# A nanobody against a helical face of a YCII-related protein

The nanobody covers a helical stretch on a YCII-related domain-containing protein from Bacteroidota. This surface mixes nonpolar proline, leucine and alanine side chains with histidines and acidic residues.

Target sequence: MKQYLITGYDHTDEGALKRRMDVRPHHLDGVHELLANNNYVMGGSILDDAGKMIGSVMVLQFETEEELEAWKKGEIYITAGVWETVDVKPFRVAVSVAM

Starting nanobody: QVQLVESGGGLVQPGGSLRLSCAASGFAEGDFFFAAMGWFRQAPGQGLEAVAAISVSGGRTYYADSVKGRFTISRDNSKNTLYLQMNSLRAEDTAVYYCAALRIFTSTGGYIADYWGQGTLVTVSS

The predicted pose of the binder on its target:
């Protein structure tokens, strides 16, 4: 599988966290599907100094670029405007630990 | 530590109703309720049976054939609470009912349960 590093940063307006939290359950439903299909390597929230969520990092893997693009079209943090910016890079996990 | 506490069990006559609740706590700070959830039951001398499950958003549910049309699973993420409304109860519904947090719950019905409550007894008897 090809691996990708996805970095999303939320908007910085006062409603940004609410938009994230409003749809986060739907985002997590998608993570359950990614996990079951062996498409999810790791992920989490980027936090500010006060512990507030301000973005996301996800390491995903897919057999094809078409699968990656299908994921992007369905990712609610993209479609509902939670992330202001989204960066996608080819990626390779070098070292990890069992969690 | 994740903790799940069931309530609402008891003795009820056939054809009666009960509503079970499961209060969830101890999920990661900053997350209110991020797990898919399920209800499971174990009758005396029987194995564990999956009764119902619900996705994180509540948009997908599962019901065992034996309870379809009679039981309704729901969740209130603002209260970190899972519910099971049980109507038209029958003697064969007698069991200890467990709440579980599911690390995986998919559109094809696959699940992996990571955390379990202690159970609440439901007895359906005249």
């Amino acid at each position: 599988m090809k691996q990708y590093l996805i970095t999303g940063y939320d908007h910085t307006d006062e409603g940004a966290l609410k938009r994230r939290m409003d749809v986060r359950p739907h985002h997590l439903d998608g993570v359950h599907e990614l996990l079951a299909n062996n498409n999810y390597v790791m992920g989490g929230s980027i936090l500010d100094d006060a512990g507030k969520m301000i973005g996301s990092v996800m390491v995903l893997q897919f057999e094809t670029e078409e699968e990656l693009e299908a994921w992007k079209k369905g990712e609610i943090y993209i479609t509902a405007g939670v992330w202001e910016t989204v960066d996608v890079k080819p990626f390779r996990v070098a070292v990890s630990v069992a969690m | 530590q994740v903790q799940l506490v069931e309530s609402g069990g008891g003795l009820v006559q056939p054809g009666g109703s009960l509503r079970l609740s499961c209060a969830a706590s101890g999920f990661a700070e900053g997350d209110f309720f991020f797990a898919a959830m399920g209800w499971f039951r174990q009758a005396p001398g029987q194995g564990l049976e999956a009764v119902a499950a619900i996705s994180v958003s509540g948009g997908r549910t599962y019901y065992a054939d034996s309870v379809k049309g009679r039981f309704t699973i729901s969740r209130d993420n603002s209260k970190n609470t899972l519910y099971l409304q049980m109507n038209s109860l029958r003697a064969e519904d007698t069991a200890v009912y467990y709440c579980a947090a599911l690390r995986i719950f998919t559109s094809t019905g696959g699940y992996i349960a990571d955390y379990w409550g202690q159970g609440t007894l439901v007895t359906v008897s005249s």

Nothing here is measured: structures and outcomes alike are computed predictions. Residues are numbered sequentially along each chain, without an antibody numbering scheme.

All three binding loops, CDR1, CDR2 and CDR3, meet the target at the start. Each trial adds mutations to the working design, the best variant so far, and is judged against it. Mutations are always in the binder.

## CDR1, CDR2 and the start of CDR3

Trial 1. Where does leucine in place of Phe34, with methionine in place of Val56, belong: stronger binder, weaker binder or no change?

Result: A much weaker predicted binder, so both mutations are dropped. In the working design, Phe34 rests on target Leu28, while Val56 nestles among target Pro25, Leu28 and His32 and hydrogen-bonds through its backbone to target Asp29. The variant cannot be placed reliably. Methionine may be too long for the valine's niche, though this pair does not separate the two effects.

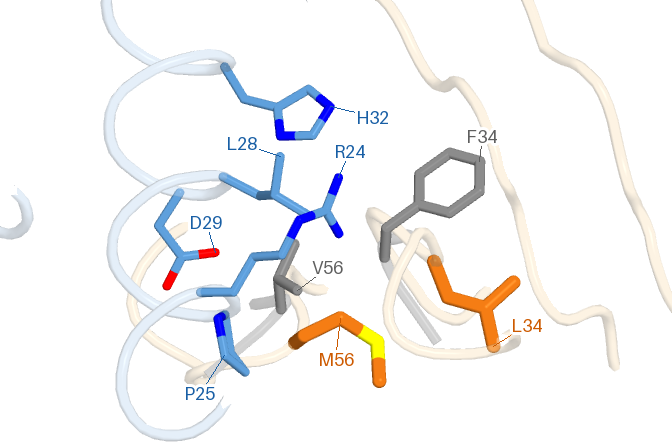
Methionine in place of Val56 and leucine in place of Phe34, with old side chains gray, new ones orange, and target Arg24, Pro25, Leu28, Asp29 and His32 blue. These views use one predicted model apiece and draw its polar contacts as dashes; the discussion ignores those that don't recur across predictions.

Trial 2. Would I regret ordering serine in place of Asp31 together with histidine in place of Leu102?

Result: Probably; predicted binding gets far worse, and the working design stays. Binder Asp31 has no lasting target contact and Leu102 only grazes target His32, so the contacts do not explain why the variant lacks a dependable pose.

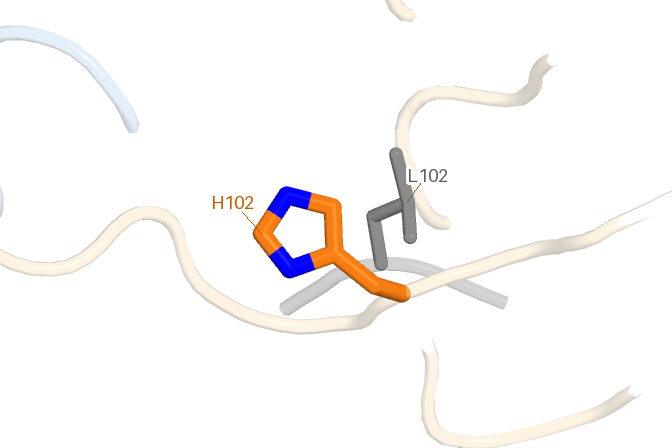
Histidine in place of Leu102, with no target residue near enough to draw.

Trial 3. Does isoleucine in place of Ser55 favor or disfavor binding?

Result: It strongly disfavors predicted binding and is not kept. Ser55 in CDR2 lies just within reach of target Asp29, and with isoleucine no convincing complex emerges. A bulky nonpolar group plausibly crowds a carboxylate that suits a small hydroxyl.

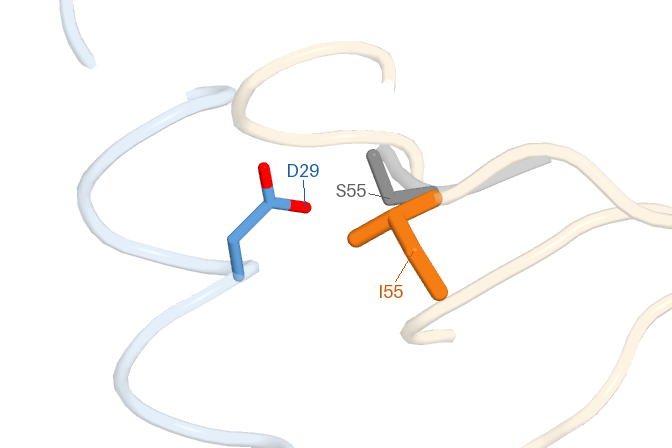
Isoleucine in place of Ser55 beside target Asp29, with the variant laid onto the earlier design's pose.

Trial 4. What happens to binding with tryptophan in place of Phe34?

Result: It is predicted to stay put, so phenylalanine remains. Tryptophan leans on target Leu28 as phenylalanine does, while binder Val56 loses touch with target His32. The larger ring apparently fits without adding anything.

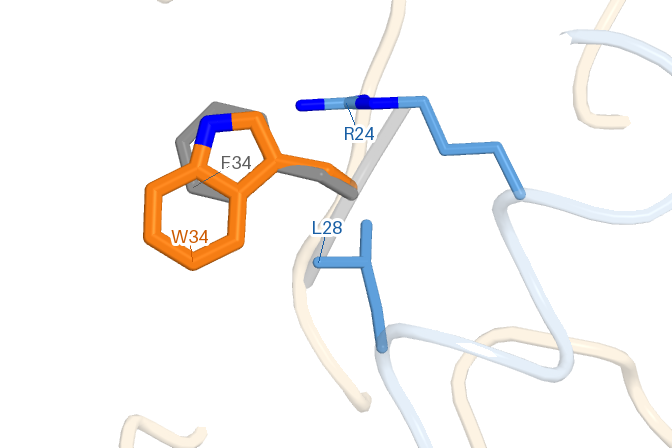
Tryptophan in place of Phe34, near target Arg24 and Leu28.

Trial 5. Would one anticipate weaker binding with leucine in place of Val56 and aspartate in place of Ile104?

Result: Yes, far weaker binding is predicted, and neither is kept. Ile104 in CDR3 normally lies against target Leu35 and Ala36, and Val56 fills its niche by target Leu28. The variant has no trustworthy pose. A charge on a nonpolar patch could be responsible, as could the longer side chain at binder position 56.

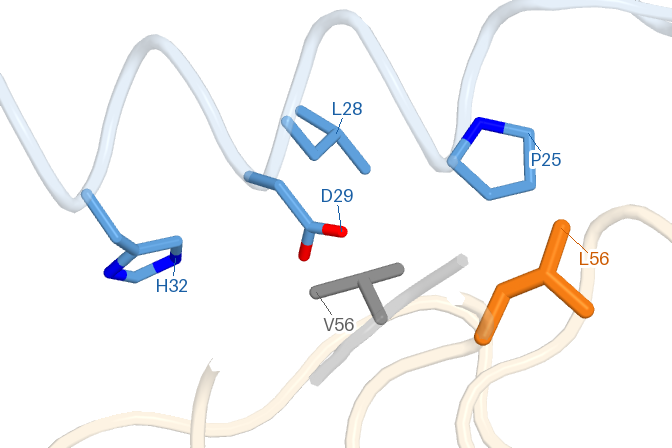
Leucine in place of Val56, with target Pro25, Leu28, Asp29 and His32.

## Around the target's acidic residues and the interface rim

Trial 6. Is leucine in place of Phe34, with leucine in place of Gly110, stronger, weaker or unchanged?

Result: A stronger predicted binder, and both mutations enter the working design. Binder Leu34 preserves the contact with target Leu28. Leu110 brushes target Ala36, where glycine has no steady partner, and may extend the nonpolar interface. This trial alone cannot assign the credit.

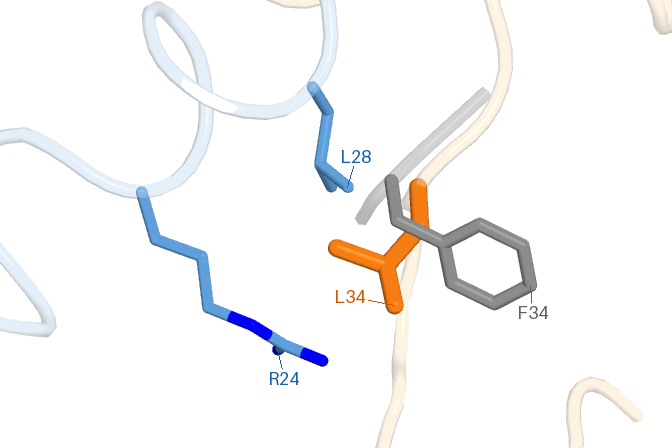
Leucine in place of Phe34, near target Arg24 and Leu28.

Trial 7. Is asparagine in place of Ser57, with glycine in place of Ser107, an order I would regret?

Result: Probably; computed binding falls sharply, so both serines stay. Ser57 fits against target Pro25 and His26 and hydrogen-bonds to target Asp29 through backbone and side chain. Ser107 bonds to target Glu33 in the same ways. The variant's placement is uncertain; asparagine may overfill a tight site, or glycine may loosen CDR3.

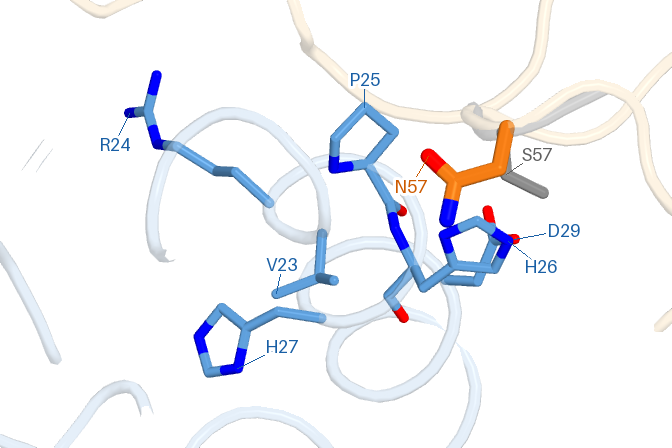
Asparagine in place of Ser57, laid onto the earlier design's pose, among target residues including Pro25, His26 and Asp29.

Trial 8. Is binding favored or disfavored by histidine in place of Arg60?

Result: It is favored in the prediction, and His60 is carried forward. Arg60 in CDR2 forms a salt bridge with target Glu33, whereas histidine has no persistent target contact. Binder Val56 also slips away from target His32. These losses do not explain the gain, but the salt bridge appears dispensable.

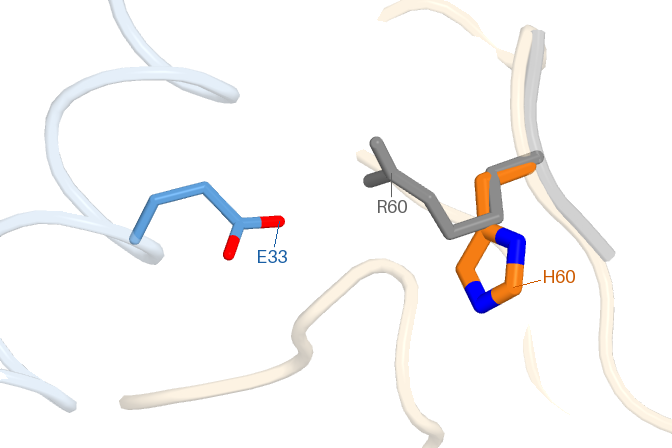
Histidine in place of Arg60, with target Glu33.

Trial 9. How does binding respond to isoleucine in place of Phe33?

Result: Predicted binding holds roughly level, and the mutation is not adopted. Binder Phe33 has no regular partner on the target, while isoleucine reaches target Pro25, and Val56 regains target His32. Added contact need not mean a better design.

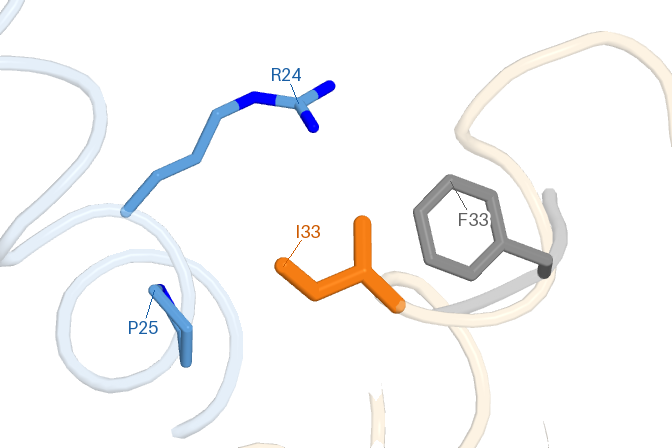
Isoleucine in place of Phe33, near target Arg24 and Pro25, with the old binder laid onto the new pose.

Trial 10. Should one expect poorer binding from serine in place of Gly59 plus lysine in place of Ser107?

Result: No, better binding is expected, and both join the working design. Ser59 adds a hydrogen bond to target Asp29 that glycine lacks. Lys107 gives up the side-chain bond to target Glu33 but keeps the backbone one, and Val56 again meets target His32. The new bond or a positive charge near the glutamate may help; neither is tested alone.

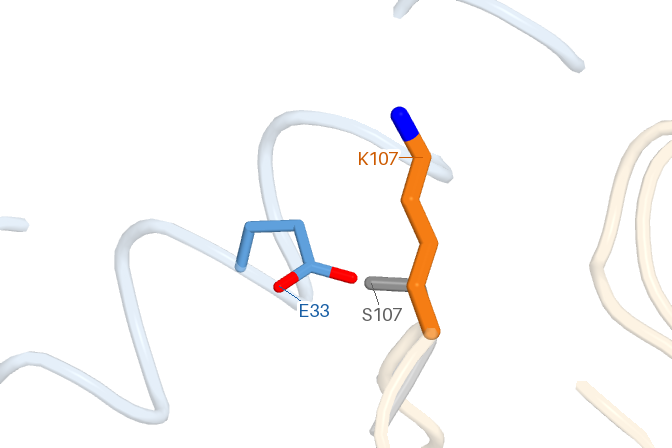
Lysine in place of Ser107, beside target Glu33.

## CDR3 at the end of the target helix

Trial 11. Which bin fits valine in place of Ile104 with lysine in place of Leu110: stronger, weaker or no change?

Result: No real change in predicted binding, so the working design stands. Valine covers target Leu35 and Ala36 as isoleucine does, and lysine skims target Ala36 as leucine does. A slightly smaller branched side chain seems sufficient at binder position 104.

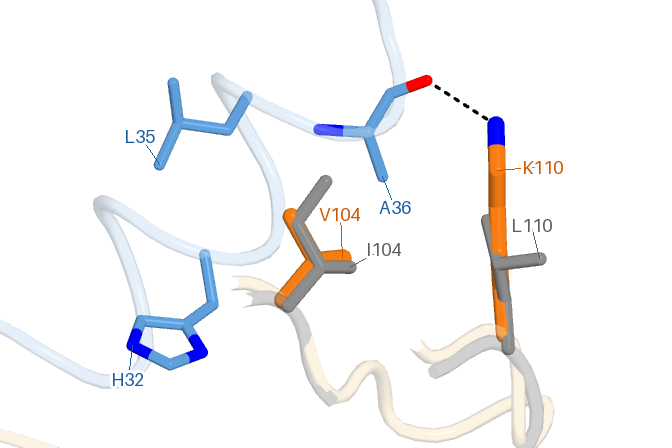
Valine in place of Ile104 and lysine in place of Leu110, with target His32, Leu35 and Ala36.

Trial 12. Would I be sorry to order tyrosine in place of both Ile104 and Lys107?

Result: Probably; modelled binding is far worse, and the pair is set aside. Ile104 ordinarily sits on target Leu35 and Ala36, and the Lys107 backbone bonds to target Glu33. With the tyrosines, no reliable arrangement appears. Either ring might push CDR3 away from the helix.

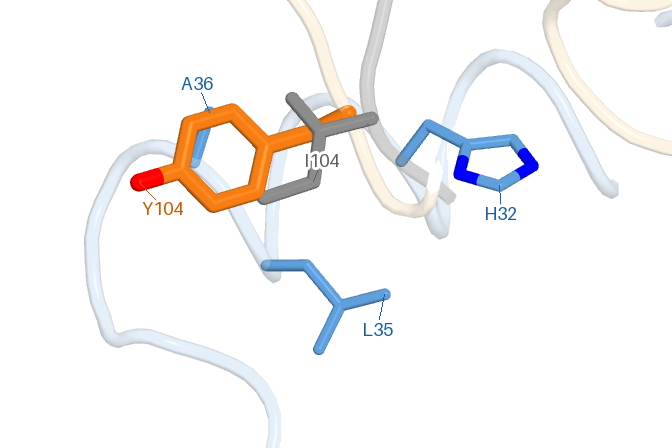
Tyrosine in place of Ile104, with target His32, Leu35 and Ala36.

## The target surface from Pro25 to His32

Trial 13. Does threonine in place of Ser57 work for or against binding?

Result: Heavily against predicted binding, so serine is retained. Threonine still offers a hydroxyl for target Asp29, yet the variant has no well-defined pose. Its extra methyl group probably finds no room where serine tucks against target Pro25 and His26, which would also fit the asparagine result.

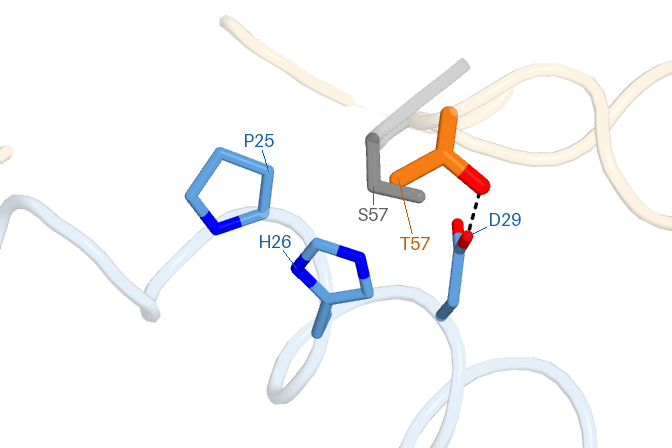
Threonine in place of Ser57, with target Pro25, His26 and Asp29.

Trial 14. What becomes of binding with tryptophan in place of Leu34 and lysine in place of Thr106?

Result: It is predicted to drop steeply, and neither is kept. Tryptophan retains leucine's contacts with target Arg24 and Leu28 and adds target Pro25. Whereas Thr106 rests on target Glu33, lysine lies on target Ala36 and hydrogen-bonds to target Asn37. The backbone bonds from Phe105 to target His32 and from Lys107 to target Glu33 disappear. Since tryptophan is tolerated in trial 4, a CDR3 shift caused by Lys106 is the likelier explanation.

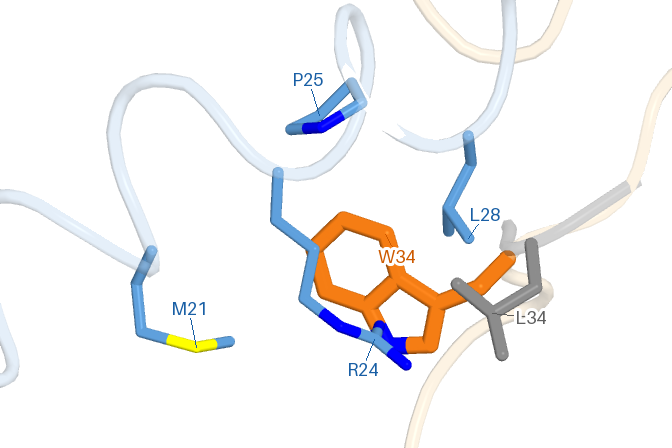
Tryptophan in place of Leu34, with target Met21, Arg24, Pro25 and Leu28.

Trial 15. Would one anticipate a loss of binding with phenylalanine in place of Leu34?

Result: No, comparable binding is predicted, and leucine stays. Restoring phenylalanine trades contacts with target Arg24 and Leu28 for a backbone hydrogen bond to target His32. The tie hints that Leu110 matters more in trial 6, although the surrounding design now differs.

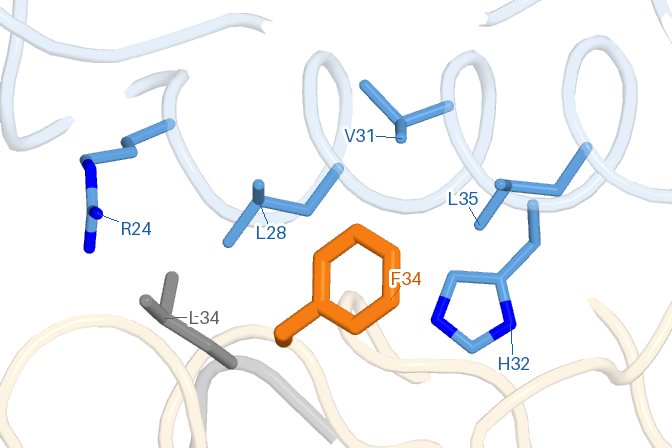
Phenylalanine in place of Leu34, with target Arg24, Leu28, Val31, His32 and Leu35.

Trial 16. How would you sort tyrosine in place of Ala35: stronger binder, weaker binder or no change?

Result: Stronger, as computed, and Tyr35 enters the working design. Alanine makes no sustained target contact, while tyrosine lightly meets target His32. Neighboring binder Leu34 gains a backbone hydrogen bond to that histidine, so the benefit may come from how CDR1 sits.

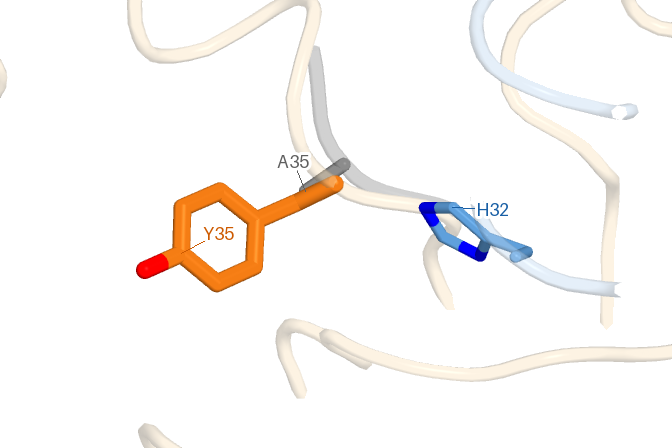
Tyrosine in place of Ala35, beside target His32.

## The nonpolar contacts of CDR2 and CDR3

Trial 17. Would I regret choosing leucine in place of Ile104 and valine in place of Leu110?

Result: Probably; predicted binding gets worse, and both are left out. Leu104 keeps target Leu35 and Ala36 and adds target His32. Leu110 by now rests against target Ala36, a contact the shorter valine loses. That loss or the altered branching at binder position 104 could account for the decline.

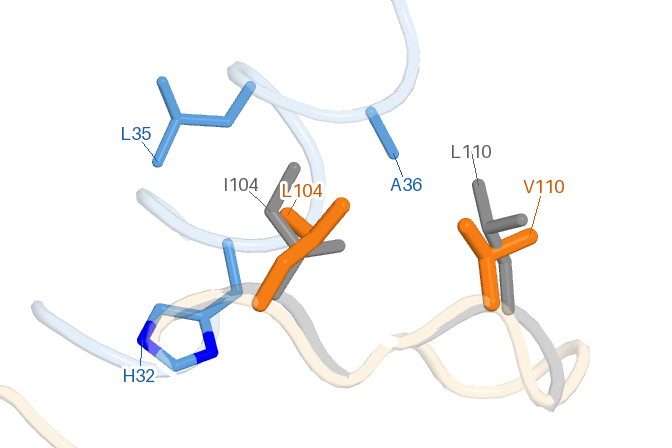
Leucine in place of Ile104 and valine in place of Leu110, with target His32, Leu35 and Ala36.

Trial 18. Do proline in place of Val56 and valine in place of Ile104 favor or disfavor binding?

Result: They greatly disfavor modelled binding and are not kept. Proline touches target Leu28, Asp29 and His32 but loses target Pro25 and the backbone bond to Asp29. Binder Ser59 also lets go of that aspartate, and Val104 only brushes target His32 and Leu35. Because Val104 is tolerated in trial 11, suspicion falls on proline, which has no backbone NH to donate.

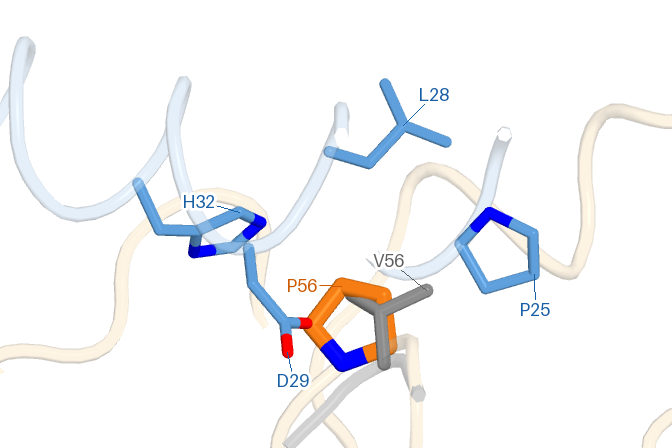
Proline in place of Val56, with target Pro25, Leu28, Asp29 and His32.

Trial 19. Where does binding go with tryptophan in place of Val56?

Result: Far down in the prediction, so valine remains. Its fit among target Pro25, Leu28 and His32 gives way to an uncertain pose. The niche seems too small for tryptophan, consistent with the variants carrying methionine or leucine here.

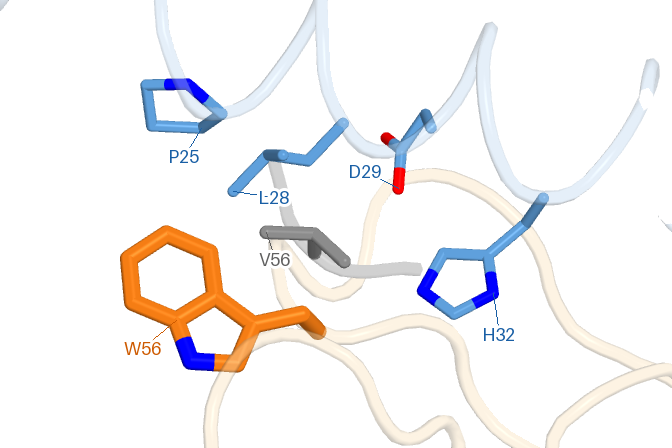
Tryptophan in place of Val56, with target Pro25, Leu28, Asp29 and His32.

## The whole interface

The best design overall is that of trial 16, carrying the mutations to Leu34, Tyr35, Ser59, His60, Lys107 and Leu110. It is predicted to bind far better than the start, and its interface is modelled with confidence.

Final nanobody: QVQLVESGGGLVQPGGSLRLSCAASGFAEGDFFLYAMGWFRQAPGQGLEAVAAISVSGSHTYYADSVKGRFTISRDNSKNTLYLQMNSLRAEDTAVYYCAALRIFTKTGLYIADYWGQGTLVTVSS

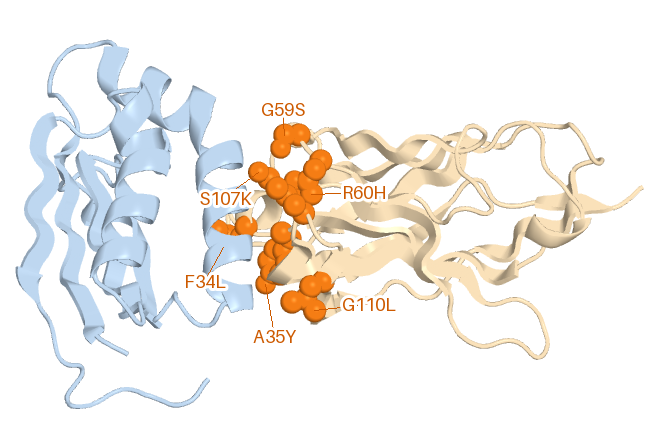
The final complex, with the target pale blue, the binder pale orange and side chains that differ from the start as orange spheres.

## What this target wants from a binder

The predictions favor a compact CDR2 that surrounds target Asp29 with hydrogen bonds from Ser55, Ser57, Ser59 and the Val56 backbone. Valine suits the adjoining niche at target Pro25, Leu28 and His32.

In CDR3, they favor isoleucine or valine at position 104 against target Leu35 and Ala36, threonine at 106 on target Glu33, and a side chain at 110 long enough to reach target Ala36. The backbone matters too: Arg103 and Phe105 bond to target His32, and Lys107 to target Glu33.

Binder position 34 accepts leucine, phenylalanine or, in the starting design, tryptophan near target Leu28. Tyrosine is preferred to alanine at binder position 35, and histidine to arginine at 60.

The predictions argue against added bulk at binder positions 55 to 57. From paired mutations, they also caution against proline at 56, aspartate or tyrosine at 104, and changes that cost CDR3 its backbone bonds to the helix.